Researcher: The target is ribonuclease VapC, from the Microgenomates group of bacteria.
Target sequence: MLYLVDTDRVISYLKGRGGAVKQLQHLEGKLCLSVISLAEILEGIYFFGEIRQKVLALNMFLTGVKILDVDYRVVDEFAKARVVLRKQGNLIDNMDLLIASTALAHKLTLITGNKKHFERVKGLRLFKGSFAD
The binder is a 72-residue miniprotein.
Starting binder sequence: SKFDEEKLLKRLVVKGKGDERVDDEDILVVLRNIYKMSKKRAKKFIKKLKKMYKEWLKENGLTPEEARERNQ

In silico complex, binder last:
């Protein structure tokens, strides 16, 4: 397990966007997903419709992905990272920080299309590959 | 490739996606839109998935209901 895939990449995958599909299929067997991202993905599915087919697509994707909970280790990383960012005046969204903290706690590289916010998180490794969406 | 397809099939079987309650039309849409399969290839995949799931149930001594409970 090498990577934590962010919400935006899975949403692009579920839309069938070729770049995201190729990327995530290439990384099969190496992917984790935060329960926070799962919640965000489900919210989008319920909001935009075509629920049955999109839930099936999500569930088929999840058969090859390890879901990571927000446990004590993640909470500890979150609290530490939040104090640092707060003292710097550089706070990011709490949901994003929980995702980043999941990656820190499990020593995973984060795959995201929204690198700008995550670059503020000390020690977080970001996947450097290009996204051809 | 054939190898990647078999790996996907086996994973989906174990996770209960070959169950009769999973609508073939919904699977077809996913295989075409996300896995980029032709309609012909996707229909063949679905038939194989459903057949392999029934065989898996027999091998494991499970009814469909018992398998559904395990996957929840």
């Amino acid at each position: 397990m090498l990577y934590l895939v962010d919400t935006d990449r899975v949403i692009s995958y579920l839309k069938g966007r070729g770049g995201a599909v190729k990327q995530l299929q290439h990384l099969e067997g190496k992917l984790c997903l935060s329960v926070i991202s799962l919640a965000e993905i489900l919210e989008g599915i319920y909001f935009f419709g075509e629920i049955r087919q999109k839930v099936l697509a999500l569930n088929m994707f999840l058969t090859g992905v390890k879901i990571l909970d927000v446990d004590y280790r993640v909470v500890d990383e979150f609290a530490k990272a939040r104090v640092v960012l707060r003292k710097q005046g550089n706070l990011i969204d709490n949901m994003d920080l929980l995702i980043a903290s999941t990656a820190l706690a499990h020593k995973l590289t984060l795959i995201t299309g929204n690198k700008k916010h995550f670059e503020r998180v000390k020690g977080l490794r970001l996947f450097k590959g290009s996204f051809a969406d | 490739s054939k190898f990647d397809e078999e790996k996907l099939l086996k994973r989906l079987v174990v996770k209960g996606k070959g169950d009769e309650r999973v609508d073939d039309e919904d699977i077809l849409v996913v295989l075409r839109n996300i896995y980029k399969m032709s309609k012909k290839r996707a229909k063949k995949f679905i038939k194989k998935l459903k057949k392999m799931y029934k065989e898996w149930l027999k091998e494991n001594g499970l009814t469909p209901e018992e398998a559904r409970e395990r996957n929840q």
The structures and the verdicts on binding are all computed; nothing here is measured. The first round swaps K2N, in the loop that leads into the binder's first helix. Should I expect K2N to leave binding to the target intact, or change it?

Modeller: Change it, for the better, by prediction. K2 has no steady contact with the target, while N2 lightly touches the target's K22 and Q25. Nearby, the binder's F3 now packs against Q25, and the backbone of I34 hydrogen-bonds to Q25. A likely reason is charge: a lysine here sits near the target's own lysine, K22, and asparagine removes that repulsion. K2N is carried forward.

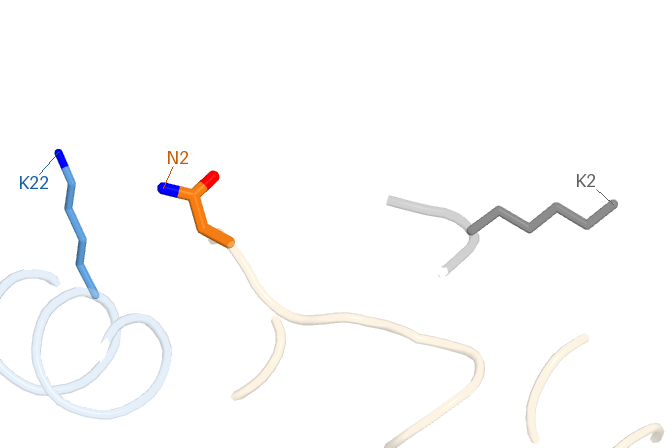
K2N, with the old side chain in gray, the new one in orange and the target's K22 in blue. In every panel, a dashed line is a polar contact in that particular model; the text follows the consensus of the predictions, so the two can differ.

Researcher: Next is D24S, near the start of the binder's second helix. Imagine a version that differs from the best design so far only by this swap. How would its affinity compare?

Modeller: Roughly unchanged, as modelled. Neither D24 nor S24 has a steady contact with the target, so losing the negative charge costs nothing visible at the interface. The best design so far keeps D24.

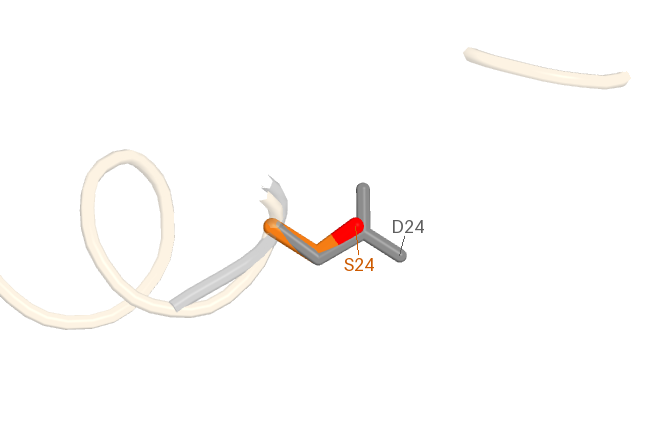
D24S, at a position with no target residue close enough to draw.

Researcher: Now two swaps together: L12Q in helix 1 and V22E in the loop between the helices. If these were the only differences from the best design so far, would binding remain the same?

Modeller: No, it is predicted to decrease, and by a lot. L12 packs on the target's M60 and V22 on its L56, both greasy contacts. With Q12 and E22 the model no longer settles on a trustworthy bound arrangement, so there are no new contacts to read. Putting a polar and a charged side chain against greasy target residues is a plausible cause, but the pair can't tell us which swap does more harm. Neither is kept.

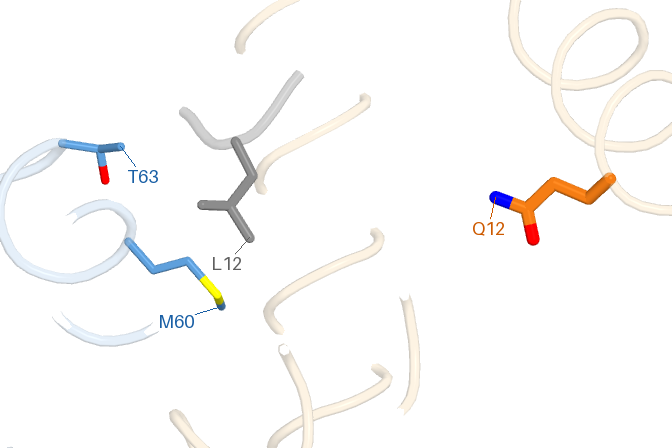
L12Q from the double swap, shown with the target's M60 and T63.

Researcher: Another pair: K17F, in the loop after helix 1, and I34V, in helix 2. Do they favour or disfavour binding to the target?

Modeller: Together they favour it, according to the prediction. K17 packs only on the target's N59, whereas F17 reaches L56, N59, M60 and T63. V34 keeps what I34 has: packing on the target's Y13 and L14, and a backbone hydrogen bond to Q25. N2 also now packs on K22. The broader greasy contact from F17 is the likelier source of the gain, though the two swaps aren't separated here. Both are carried forward.

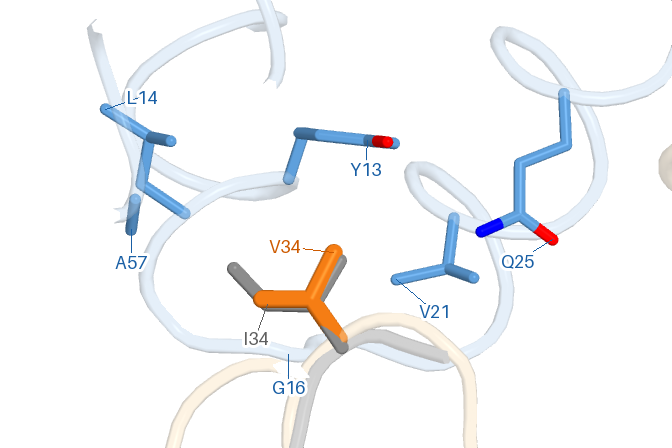
I34V from the double swap, with the target's Y13, L14, G16, V21, Q25 and A57.

Researcher: So F17 is in place. How would you label F17S with respect to binding: gain, loss or neutral?

Modeller: Loss, and a large one in the prediction. S17 has no steady contact with the target, so all four of F17's contacts go. N2's packing on K22 disappears too, as do the backbone hydrogen bonds from D4 to the target's E28 and from V34 to Q25. Serine is probably too small and too polar to replace the phenylalanine. F17 stays.

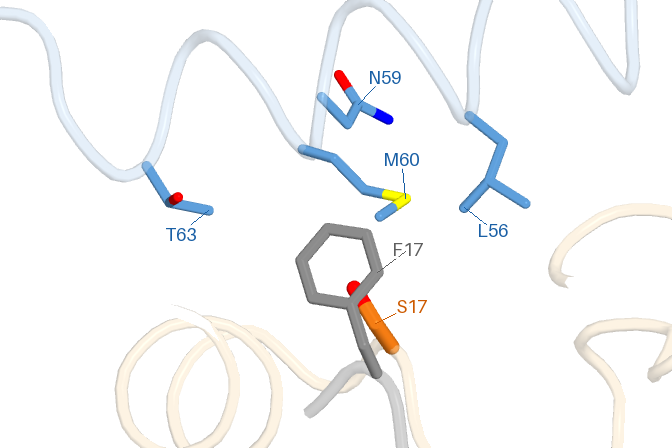
F17S, with the target's L56, N59, M60 and T63.

Researcher: Y35F comes next, near the end of helix 2. It removes just a hydroxyl. Should I expect it to leave binding intact, or change it?

Modeller: Change it, for the worse, as computed. Y35 lightly touches the target's Y13, Q25, M60 and F61; F35 packs on Y13 instead. Around it, K36 trades its side-chain hydrogen bond to the backbone of G16 for simple packing on that residue, and the backbone bonds from D4 and V34 are lost. Y35 itself shows no hydrogen bond to the target in this design, so the contacts don't explain what its hydroxyl contributes. Y35 stays.

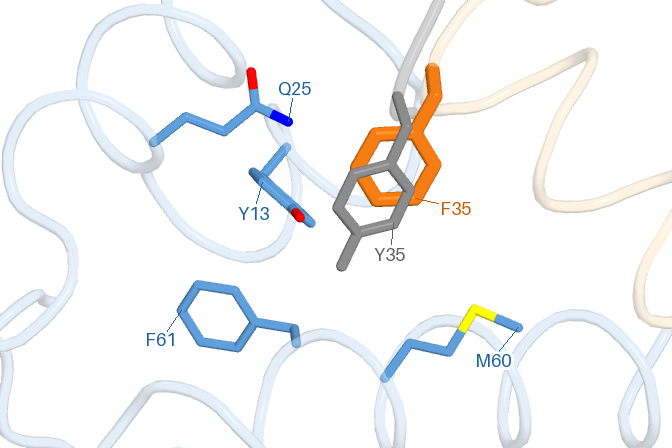
Y35F, with the target's Y13, Q25, M60 and F61.

Researcher: Imagine a binder that differs from the best design so far by F17M and Y35L together. How does its affinity compare?

Modeller: Much lower, by prediction. F17's four contacts and Y35's light ones give way to a pose too uncertain to interpret. Both swaps replace an aromatic ring with a flexible or branched greasy chain, and that may be the problem, but this pair can't assign the blame. Neither is kept.

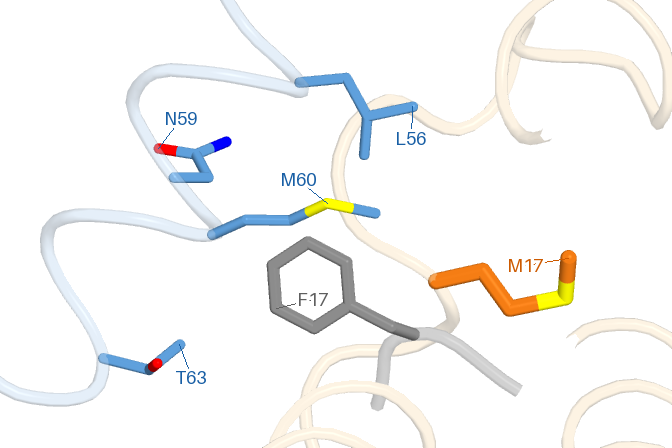
F17M from the double swap, with the target's L56, N59, M60 and T63.

Researcher: Round eight is R11H, in helix 1. If that were the only difference from the best design so far, would binding remain the same?

Modeller: No, the model expects a large decrease. R11 forms a salt bridge with the target's E28, hydrogen-bonds to T63 and packs on T63 and G64. With H11, no dependable bound pose emerges. Histidine is shorter and mostly uncharged at neutral pH, so it is probably a poor partner for the acidic E28. R11 stays.

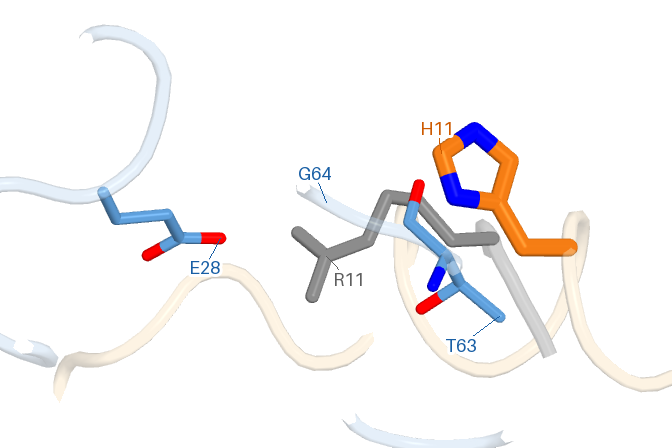
R11H, with the target's E28, T63 and G64.

Researcher: Back to position 17, with F17N. Does it favour or disfavour binding?

Modeller: It disfavours binding in the prediction, though less severely than F17S. N17 only grazes the target's L56, M60 and T63 and loses N59, and D4's backbone bond to E28 goes as well. A small polar side chain is likely a weak substitute for a large greasy one here. F17 stays.

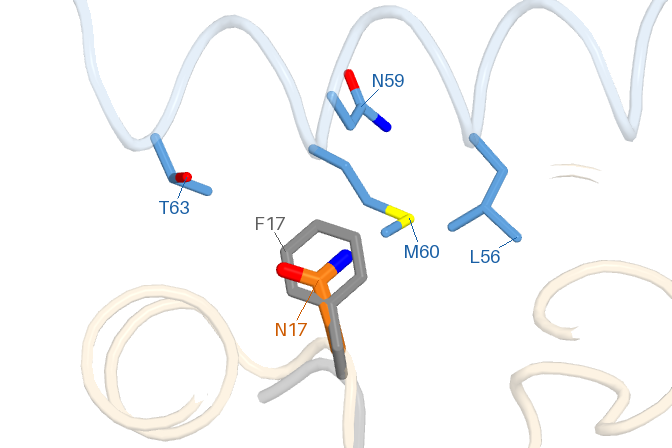
F17N, with the target's L56, N59, M60 and T63.

Researcher: Now N2K, which restores the original lysine, together with V22L. Gain, loss or neutral?

Modeller: Loss, as predicted. N2's packing on the target's K22 and V22's packing on L56 both vanish, and neither new side chain holds a steady contact. F3 lets go of Q25, and the D4 and V34 backbone bonds are lost, while Y35 gains packing on Y13 and K36 on G16. Bringing a positive charge back near K22 fits the loss, but V22L may share the blame. Neither is kept.

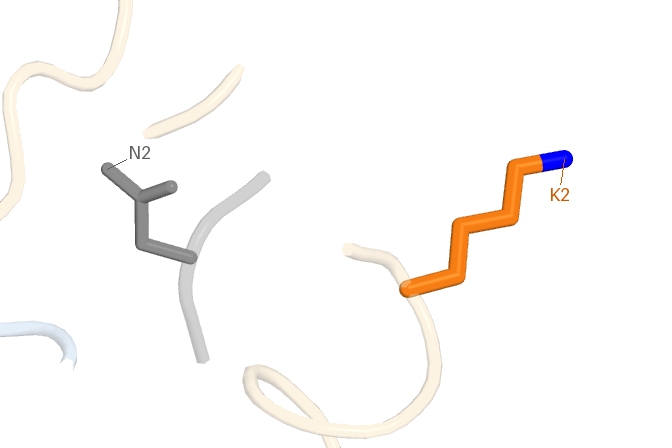
N2K from the double swap, with no target residue close enough to draw.

Researcher: F3M is next, in the same leading loop. Should I expect it to leave binding intact, or change it?

Modeller: Leave it about intact, by prediction, although the contacts shuffle. F3 packs on the target's Q25; M3 holds nothing steadily. N2 loses K22, V22 loses L56 and D4 loses its backbone bond, but D4 now packs on Q25, Y35 on Y13 and K36 on G16. The gains may offset the losses. F3 stays.

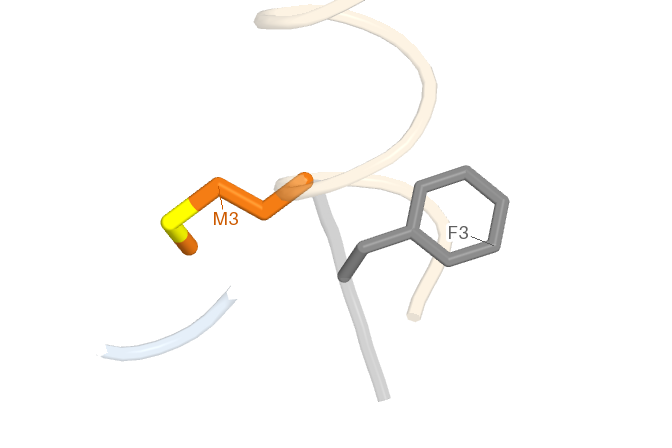
F3M, with no target residue close enough to draw.

Researcher: Then D4N, one position along. How would the affinity of a version with only this swap compare?

Modeller: Comparable, as modelled. D4 makes a backbone hydrogen bond to the target's E28, and N4 merely brushes that residue. Since the bond comes from the backbone, the acidic side chain wasn't supplying it, and the prediction seems to depend little on it. D4 stays.

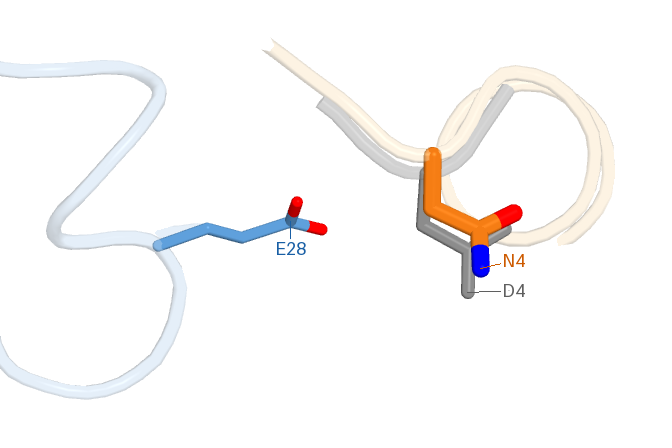
D4N, with the target's E28.

Researcher: D26N, in helix 2, also turns an acid into its amide. If it were the only difference, would binding remain the same?

Modeller: No, it is predicted to decrease. D26 has a salt bridge with the target's R52, a hydrogen bond to Q53, and packing on both. N26 keeps only the packing on Q53. Elsewhere, D4's backbone bond and V30's packing on L56 are lost. Asparagine is nearly the same size but has no charge to pair with R52, which is the likely reason. D26 stays.

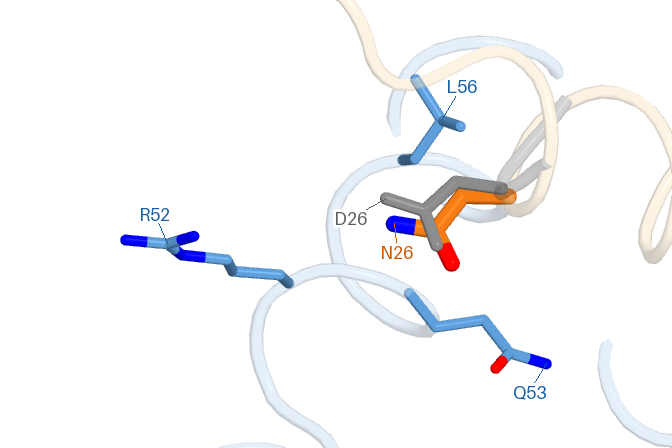
D26N, with the target's R52, Q53 and L56.

Researcher: What about I27M, right beside it in helix 2? Does it favour or disfavour binding?

Modeller: It favours binding, by prediction. I27 packs on the target's L56; M27 packs on L56 and M60. N33 also gains a side-chain hydrogen bond to the backbone of K15, though D4's backbone bond is lost. Methionine's longer, flexible chain plausibly allows the extra greasy contact. I27M is carried forward.

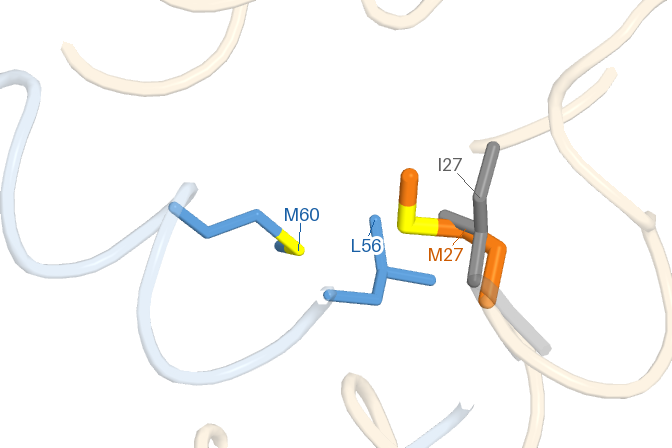
I27M, with the target's L56 and M60.

Researcher: With M27 in place, position 17 gets another try: F17L. Gain, loss or neutral?

Modeller: Neutral, in the model's estimate. L17 keeps the packing on the target's N59 and M60 but gives up L56 and T63. Leucine is still bulky and greasy, which may be enough to hold the site. With no improvement, F17 stays.

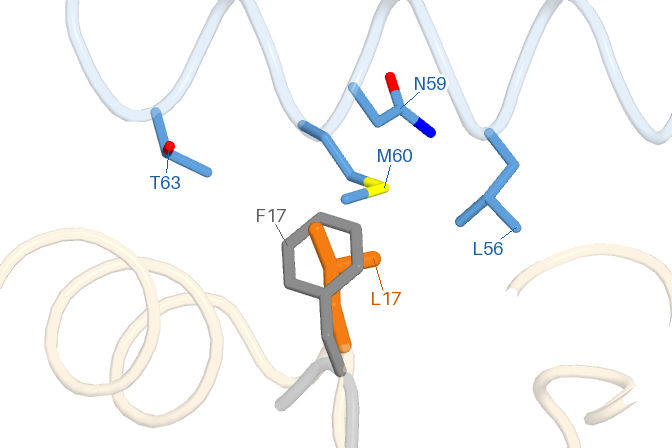
F17L, with the target's L56, N59, M60 and T63.

Researcher: The same F17L now comes with R11K. Should I expect the pair to leave binding intact, or change it?

Modeller: Change it, for the worse, as predicted. K11 keeps the salt bridge with the target's E28 and the packing on T63, but loses the hydrogen bond to T63 and the packing on G64. L17 has the same contacts as before, and N2 loses K22. Because F17L alone is about neutral against this same design, R11K is the likelier culprit: lysine keeps the charge but not all of arginine's contacts. Neither is kept.

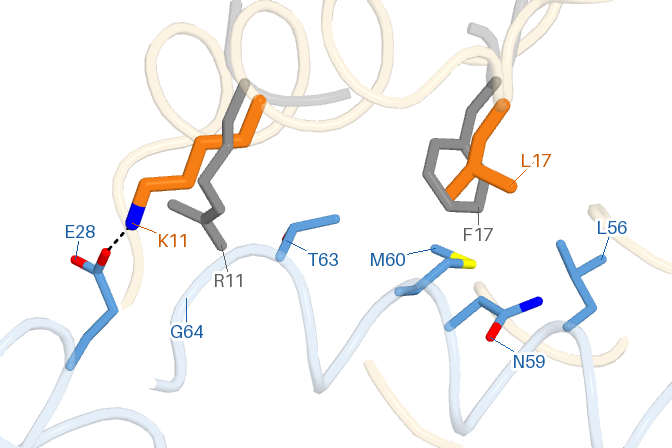
R11K and F17L, with the target's E28, L56, N59, M60, T63 and G64.

Researcher: N33 has just picked up a hydrogen bond. Imagine a version that differs only by N33E. How would its affinity compare?

Modeller: Lower, by prediction. N33's side-chain bond to the backbone of the target's K15 is gone, and E33 only skims G16. N2's packing on K22 and V34's backbone bond to Q25 go too. The longer, negatively charged side chain evidently doesn't recreate asparagine's contact in the model. N33 stays.

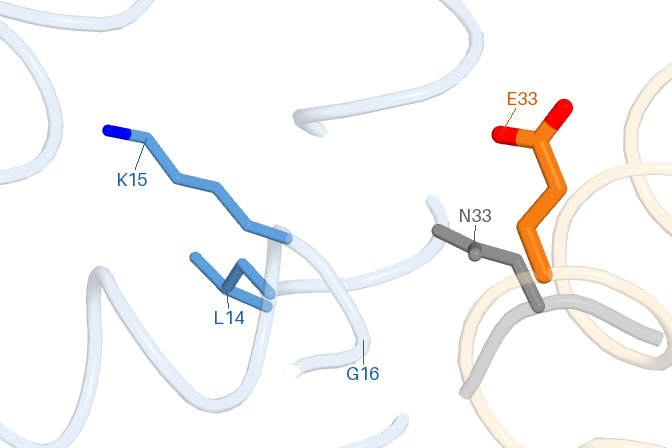
N33E, with the target's L14, K15 and G16.

Researcher: And N33D, which is closer in size to asparagine? If it were the only difference, would binding remain the same?

Modeller: No, it is expected to decrease. D33 also loses the bond to K15's backbone and just touches G16, and V34's backbone bond to Q25 is lost again. Since aspartate nearly matches asparagine in size, the added negative charge is the likelier problem. N33 stays.

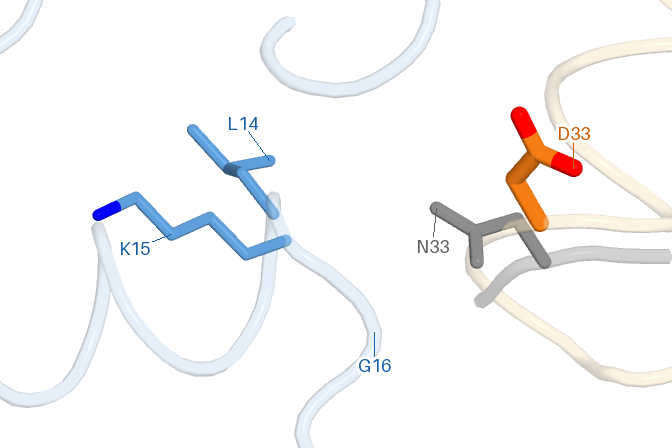
N33D, with the target's L14, K15 and G16.

Researcher: Where does that leave the best design?

Modeller: It is the starting binder plus K2N, K17F, I34V and I27M, and it is predicted to bind far better than the start.
Final binder sequence: SNFDEEKLLKRLVVKGFGDERVDDEDMLVVLRNVYKMSKKRAKKFIKKLKKMYKEWLKENGLTPEEARERNQ

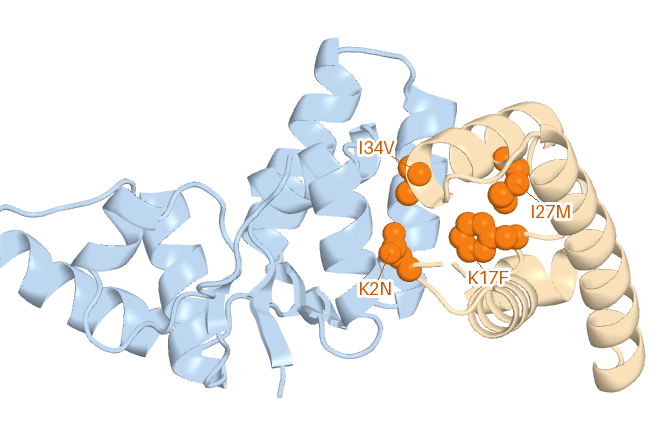
The whole final complex, with the target in pale blue, the binder in pale orange and the side chains that differ from the start as orange spheres.

Researcher: So what does this target want from a binder?

Modeller: The predictions favor a greasy centre ringed by a few exact polar contacts. At the centre are the target's L56 and M60. Position 17 should be large and greasy: phenylalanine and leucine score alike, while serine and asparagine lose. Methionine there is tested only alongside Y35L, so it remains open. Position 27 favors methionine over isoleucine. L12 and V22 also pack here, and polar replacements look risky, though they are tested only as a pair.

At the edges, charge has to match. Position 11 wants arginine for the target's E28 and T63; histidine fails badly, and lysine looks weaker. Position 26 wants aspartate, facing R52 and Q53. Position 33 wants neutral asparagine rather than either acid. Position 2 seems better without a lysine near the target's K22, and Y35 is best left as tyrosine, for reasons the contacts leave unclear.

Positions 3, 4 and 24 tolerate the single swaps tried, so they offer room for other needs. Above all, avoid small or polar side chains at 17, and avoid giving up the charges at 11 and 26.